# Side-chain swaps in a nanobody against ribosomal protein uS11

The target is the bacterial small ribosomal subunit protein uS11: MPRTRRRSRERKFVPQGRVYIIATFNNTLITFTDPNGDVVSQSSSGAMGFRGSRKKTAFAAQRAGESAARAAITHGMRTVDVMVKGPGNGRESAIRAIAGAGIRVNSISDQTPIPHNGCRPPKRRRV

The starting nanobody, numbered sequentially along its chain: EVQLVESGGGLVQAGGSLRLFCAASGFTVSTYTMAWLRQAPGKRREWVAMIESAGSINYADSVKDRFTISRDNAKNTVSLQMNSLKPEDTAIYFCAAQENYRNKNTNYTTHWGQGTQVTVSS

Modelled complex:
């Protein structure tokens, strides 16, 4: 029996897309999308359940990156362009976790606007 | 019009083999990322194998070393050889195709076939 073809919006197969990383000093939000901007998976440092630890931003960002990347891989994601915003320590940890999960990082675009030149921020604490 | 037609599904005993075919029209399979996905009853659809336009091949961990994706550019087909089949491989198998979005950034769309049933009995 022939079946009608359907145009499906089911997003079970997204081999190429983007990941948006918003890294503040207190949280790292990670959102994988398809090329149209539709969300494939999302995680954050807070969603990983970390409590009261000063190291939670970097380590929690690693865990969030691993979690969101693993979910994206279940949709077939293999290659991403990284869009990162914010100065938080979690951005590097998230990017490494995404790459470590087996997703190829094709490009990294830092979309953090820096206020007018002449301000040097205090030395960031390593976490 | 992009069309994908799967064939080769059927009933097979555990430990057996089956080969699925996907015939494509309206585009050249070597210019798209081609994939096989499956959906078991009550489960989300999952990808199992893909071949990117440049030739890179990836498998889901659950089928690695048992399934082989290949493409035949002359016949404009993609196939999935499935060996050492298990009851948990029972699903509707779908062929899917996507143009590489970096070649053209408009009309990003996944094209799907209608699916072919694979049933693996114990």
């Amino acid at each position: 029996m022939p079946r009608t073809r359907r145009r499906s919006r089911e997003r079970k197969f997204v081999p190429q897309g983007r990941v948006y990383i918003i890294a503040t000093f207190n949280n790292t939000l990670i959102t994988f999308t398809d090329p149209n901007g539709d969300v494939v998976s999302q995680s954050s440092s807070g969603a990983m359940g970390f409590r009261g630890s000063r190291k939670k931003t970097a380590f929690a960002a690693q865990r969030a990156g691993e979690s969101a990347a693993r979910a994206a891989i279940t949709h077939g994601m293999r290659t991403v362009d990284v869009m990162v915003k914010g100065p938080g320590n979690g951005r590097e940890s998230a990017i490494r976790a995404i790459a470590g999960a087996g997703i190829r990082v094709n490009s990294i675009s830092d979309q953090t606007p820096i206020p007018h030149n002449g301000c040097r921020p205090p030395k960031r604490r390593r976490v | 019009e992009v069309q994908l037609v799967e064939s080769g599904g059927g009933l097979v005993q555990a430990g057996g083999s089956l080969r699925l075919f996907c015939a494509a029209s309206g585009f050249t399979v070597s210019t798209y990322t081609m994939a096989w996905l499956r959906q078991a009853p009550g489960k989300r659809r999952e990808w199992v194998a893909m071949i990117e336009s440049a030739g890179s091949i990836n498998y889901a961990d659950s089928v690695k070393d048992r399934f082989t994706i290949s493409r035949d550019n002359a016949k404009n087909t993609v196939s999935l050889q499935m060996n050492s089949l298990k009851p948990e491989d029972t699903a509707i198998y779908f062929c899917a195709a996507q143009e590489n979005y970096r070649n053209k950034n408009t009309n990003y769309t996944t094209h799907w076939g209608q699916g072919t049933q694979v049933t693996v009995s114990s």

Every structure here is predicted, and every verdict on binding is computed from those models rather than measured.

## Design 1: A96I

Problem: Is A96I tolerated without loss of affinity?

Solution: No, predicted affinity falls below that of the starting design. The binder's Ala96, in CDR3, rests against target Phe13. With isoleucine there, no reliable binding arrangement emerges, perhaps because the branched side chain needs more room than the ring leaves. Alanine stays.

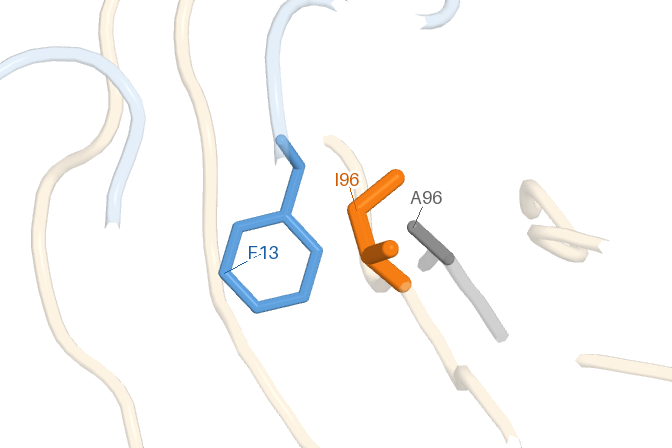
A96I beside target Phe13, with the old side chain gray, the new one orange and the target blue. In every panel, a dashed line is a polar contact in that particular model; the text follows the consensus of the predictions, so the two can differ.

## Design 2: T33I

Problem: What does T33I do to the interaction?

Solution: It tightens the predicted interaction. In CDR1, Thr33 lies against target Phe13 and Pro15, whereas isoleucine meets Pro15 and Gln16. A fully nonpolar side chain plausibly suits the proline ring better. Elsewhere, binder Arg44 reaches target Arg9, while binder Tyr108 stops packing against target Asn36. This becomes the best design so far.

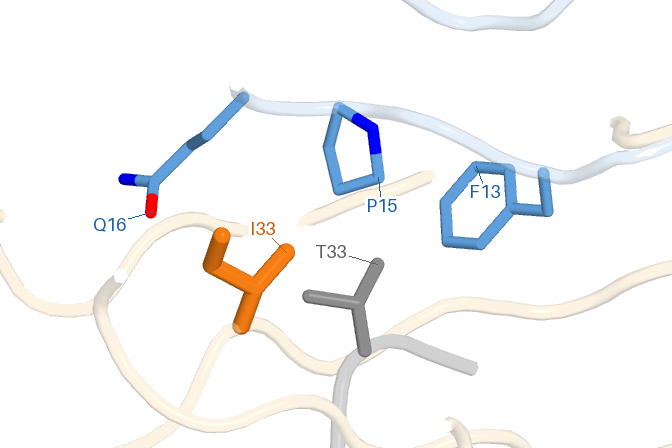
T33I with target Phe13, Pro15 and Gln16.

## Design 3: S56E

Problem: Does S56E favor binding or disfavor it?

Solution: Neither, the prediction suggests. Ser56 in CDR2 only grazes target Arg104, and glutamate turns that into a salt bridge. The cost of drawing two charges out of water may cancel their attraction. The swap is not kept.

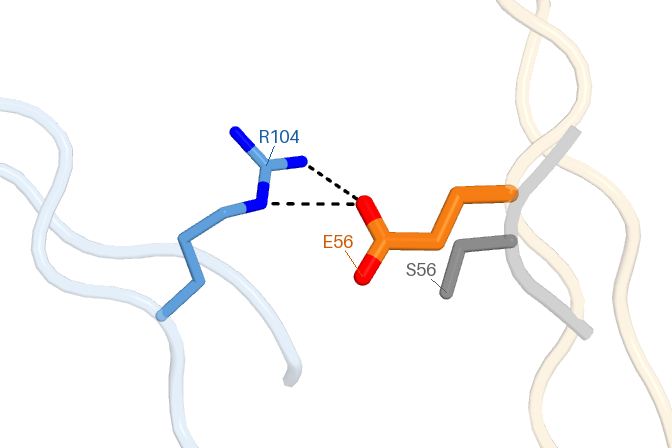
S56E with target Arg104.

## Design 4: A35V

Problem: Does A35V tend to improve or spoil binding?

Solution: It spoils predicted binding badly. Ala35 in CDR1 sits against target Phe13, and the valine variant cannot be placed on the target with confidence. Valine adds just two methyl groups, which suggests very little spare space here. Alanine is retained.

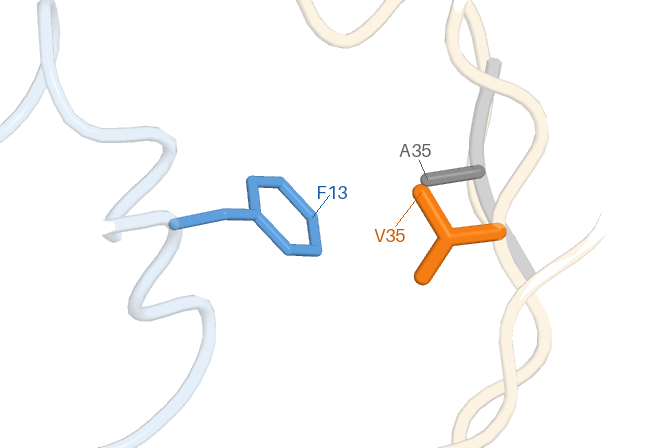
A35V with target Phe13.

## Design 5: E52Y

Problem: Does E52Y weaken or strengthen the binder's grip?

Solution: It strengthens the modelled grip. Glu52 in CDR2 forms a salt bridge with target Arg104. Tyrosine gives that up to lie against target Pro15, Arg78 and Thr79 and hydrogen-bond to the backbones of Pro15 and Arg78. A broad ring with a polar tip probably offers more than the lone charge pair.

Nearby, binder Gln98 trades target Phe13 for Gln16, the backbone of binder Glu99 also bonds to Gln16, and binder Met50 loses target Arg78. The best design so far is now T33I+E52Y.

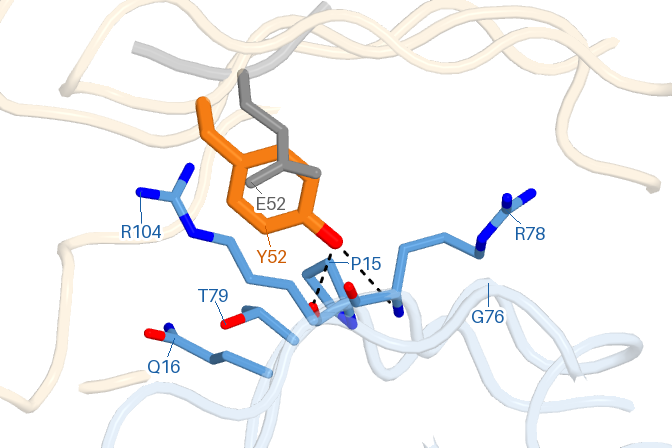
E52Y with target Pro15, Gln16, Arg78, Thr79 and Arg104.

## Design 6: R102V

Problem: Would R102V bind any differently from the best design so far?

Solution: Yes, it is predicted to bind more weakly. Arg102 in CDR3 makes a salt bridge with target Asp81, while valine merely brushes target Gln16 and Asn106. The binder's neighboring Tyr101 also loses its packing and hydrogen bond with target Gly17, so disturbance of the loop may matter as much as the missing charge. Arginine stays.

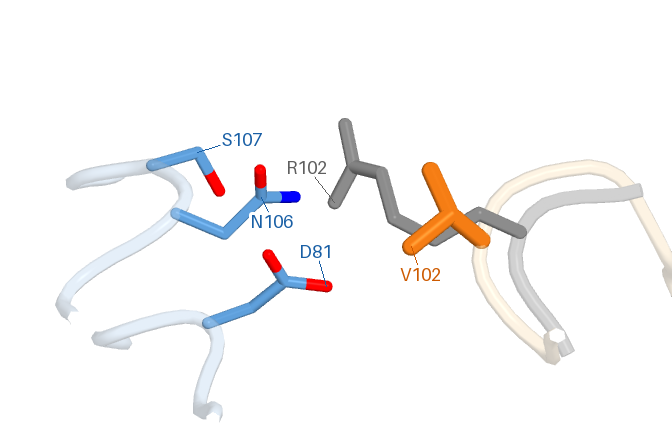
R102V with target Asp81, Asn106 and Ser107.

## Design 7: Y52N

Problem: Can the binder take Y52N without losing affinity?

Solution: No, computed affinity drops. Asparagine in this CDR2 position finds no lasting contact, giving up tyrosine's hold on target Pro15, Arg78 and Thr79. It can form hydrogen bonds, but is presumably too short to reach the target backbone. Binder Met50 regains target Arg78 without making up the loss, and tyrosine remains.

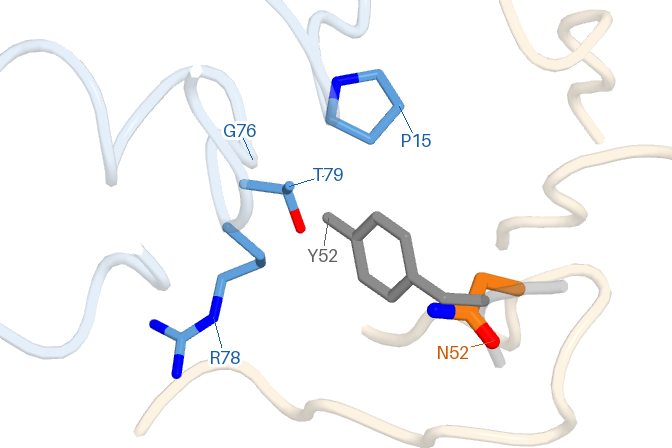
Y52N with target Pro15, Gly76, Arg78 and Thr79.

## Design 8: S56N

Problem: How does S56N affect the interaction?

Solution: It tightens the modelled interaction. Where the CDR2 serine hardly reaches target Arg104, asparagine makes a hydrogen bond. Its amide can accept a bond from arginine, probably at a lower cost in shed water than a charged group pays. The best design so far becomes T33I+E52Y+S56N.

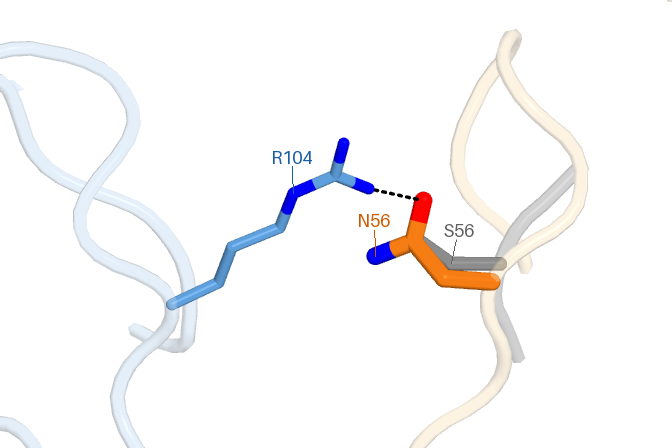
S56N with target Arg104.

## Design 9: Y52T

Problem: Is binding favored or disfavored by Y52T?

Solution: Strongly disfavored, by prediction. Threonine keeps none of the CDR2 tyrosine's packing or its bonds to the target backbone. Although binder Met50 returns to target Arg78, binder Asn56 loses its bond to target Arg104, and binder Gln98 no longer packs against target Gln16. The ring thus seems to support the contacts around it. The swap is dropped.

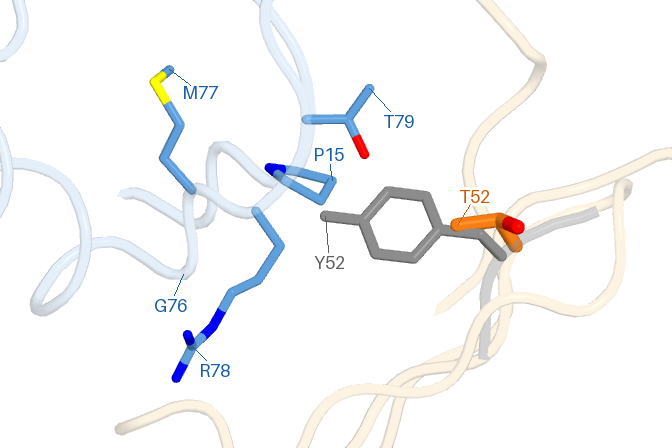
Y52T with target Pro15 and Gly76 through Thr79.

## Design 10: N56D

Problem: Is N56D likely to improve binding or spoil it?

Solution: It is expected to spoil it. In CDR2, the hydrogen bond to target Arg104 becomes a salt bridge, and binder Arg45 gains another with target Glu10. These contacts do not explain the decline, though a charged group may be costly to dehydrate here. Asparagine stays.

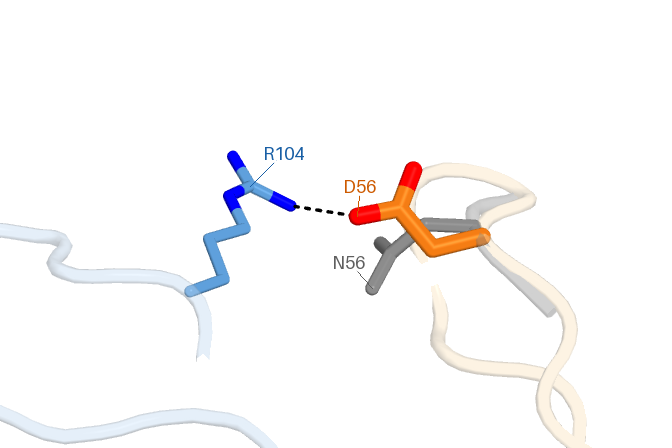
N56D with target Arg104.

## Design 11: R102K

Problem: Does R102K strengthen or weaken the grip?

Solution: Neither, as the predicted grip is essentially unchanged. Lysine loses the CDR3 salt bridge to target Asp81 and settles on no other partner, so that bridge appears dispensable. Unlike valine, lysine is long, flexible and positive, and it leaves binder Tyr101's contacts intact, which may be why it is tolerated. With nothing gained, arginine is kept.

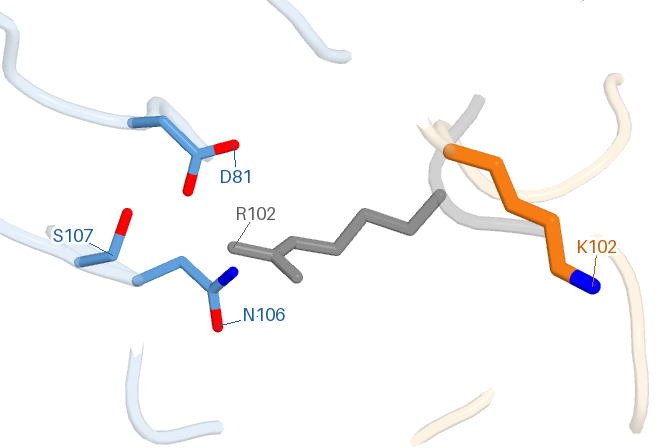
R102K with target Asp81, Asn106 and Ser107.

## Design 12: T110I

Problem: Would T110I change how well the nanobody binds?

Solution: Yes, predicted binding is far weaker. Thr110 in CDR3 just skims target Phe13. Isoleucine presses against it, but the binder shifts on the target. Binder Tyr101 loses its hydrogen bonds to target Gly17 and Asp81, and binder Arg102 loses its salt bridge. The new nonpolar contact apparently comes at the expense of the loop's seating. Threonine stays.

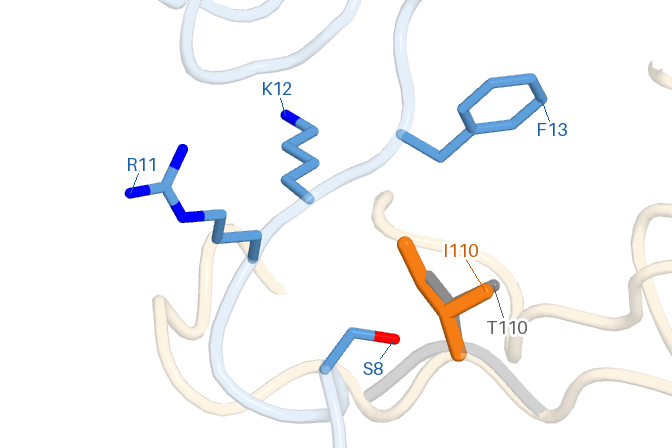
T110I with target Ser8, Arg11, Lys12 and Phe13, the old binder overlaid on the new pose.

## Design 13: A96E

Problem: Is A96E tolerated with affinity intact?

Solution: No, predicted affinity falls sharply. In the best design so far, CDR3's Ala96 touches target Phe13 only lightly, yet glutamate yields no trustworthy model of the complex. As with isoleucine, size is a likely problem, and burying a charge beside the ring could add to it. Alanine remains.

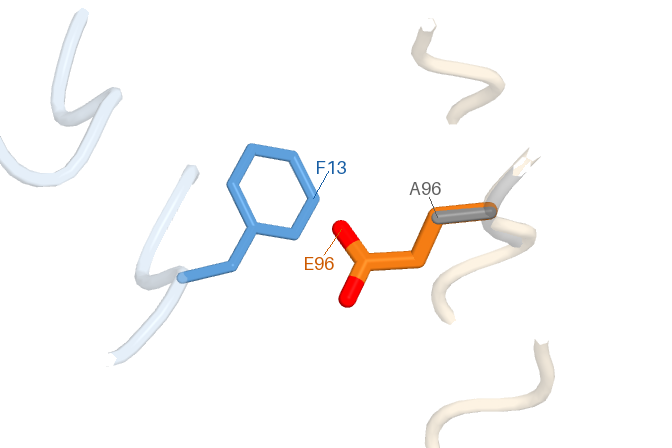
A96E with target Phe13, the variant overlaid on the earlier design's pose.

## Design 14: Y52S

Problem: What happens to the interaction with Y52S?

Solution: It loosens greatly in the prediction. Serine makes no stable contact where the CDR2 tyrosine spans target Pro15, Arg78 and Thr79. The knock-on changes at binder Met50, Asn56 and Gln98 match those seen with threonine. A hydroxyl seems of little use without the ring that carries it to the target, and tyrosine is kept.

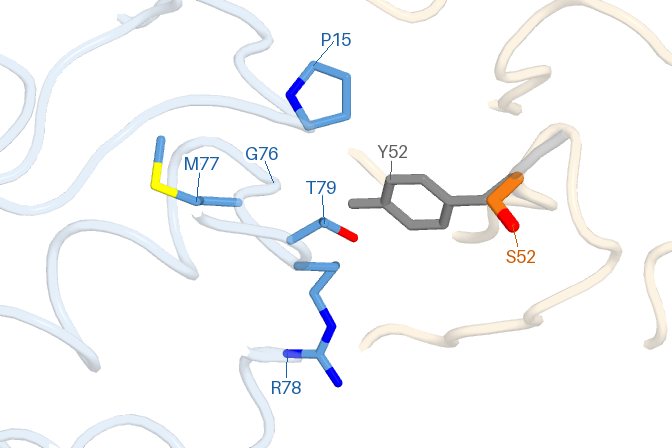
Y52S with target Pro15 and Gly76 through Thr79.

## Design 15: Y101R

Problem: Does Y101R work for binding or against it?

Solution: Heavily against it, in the model. Tyr101 in CDR3 nestles among target Gln16, Gly17, Arg18 and Pro35, hydrogen-bonding to Asp81 and the Gly17 backbone. Arginine keeps the bond from its own backbone to Gln16, but otherwise engages only Asp81, through packing and a salt bridge.

Binder Asn56 also loses its bond to target Arg104, and binder Gln98 its packing against target Gln16. One charge pair appears a poor substitute for the ring's broad fit. Tyrosine stays.

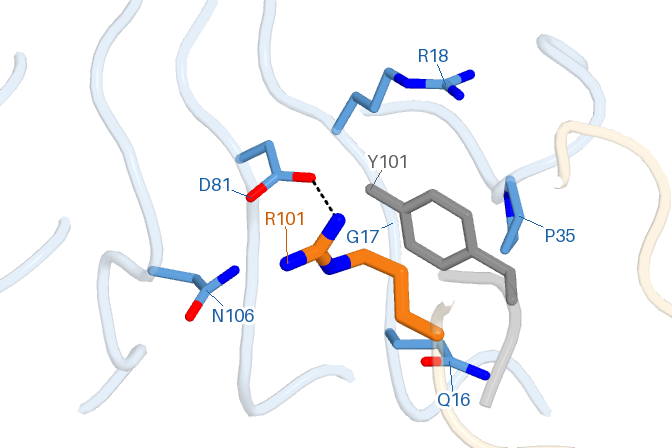
Y101R with target Gln16, Gly17, Arg18, Pro35 and Asp81.

## The overall best: T33I+E52Y+S56N

Design 8 comes out on top, with a confidently modelled interface and far better predicted binding than the start.

Its sequence is: EVQLVESGGGLVQAGGSLRLFCAASGFTVSTYIMAWLRQAPGKRREWVAMIYSAGNINYADSVKDRFTISRDNAKNTVSLQMNSLKPEDTAIYFCAAQENYRNKNTNYTTHWGQGTQVTVSS

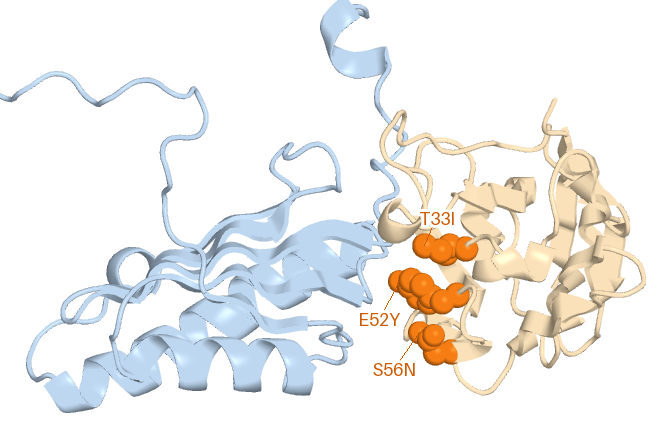
The final complex, with the target pale blue, the binder pale orange and the side chains changed by T33I+E52Y+S56N as orange spheres.

## What uS11 wants from a binder

The predictions favor tyrosines at binder positions 52 and 101, each combining broad packing with hydrogen bonding to the target backbone. The first spans target Pro15, Arg78 and Thr79, and the second covers Gln16 through Arg18 and Pro35. They also favor nonpolar isoleucine at binder position 33, beside target Pro15, and neutral asparagine at 56, facing target Arg104. Binder position 102 accepts arginine or lysine but fares worse with valine.

Target Phe13 is surrounded by binder Ala35, Leu37, Trp47, Met50 and Trp112, and the models favor leaving it room. That means keeping alanine at binder positions 35 and 96, and threonine over isoleucine at 110.

Besides crowding that ring, the predictions warn against small polar residues at binder position 52 and against chasing salt bridges. At binder positions 52, 56 and 101, a well-fitting neutral side chain outranks a charged one that pairs with the target.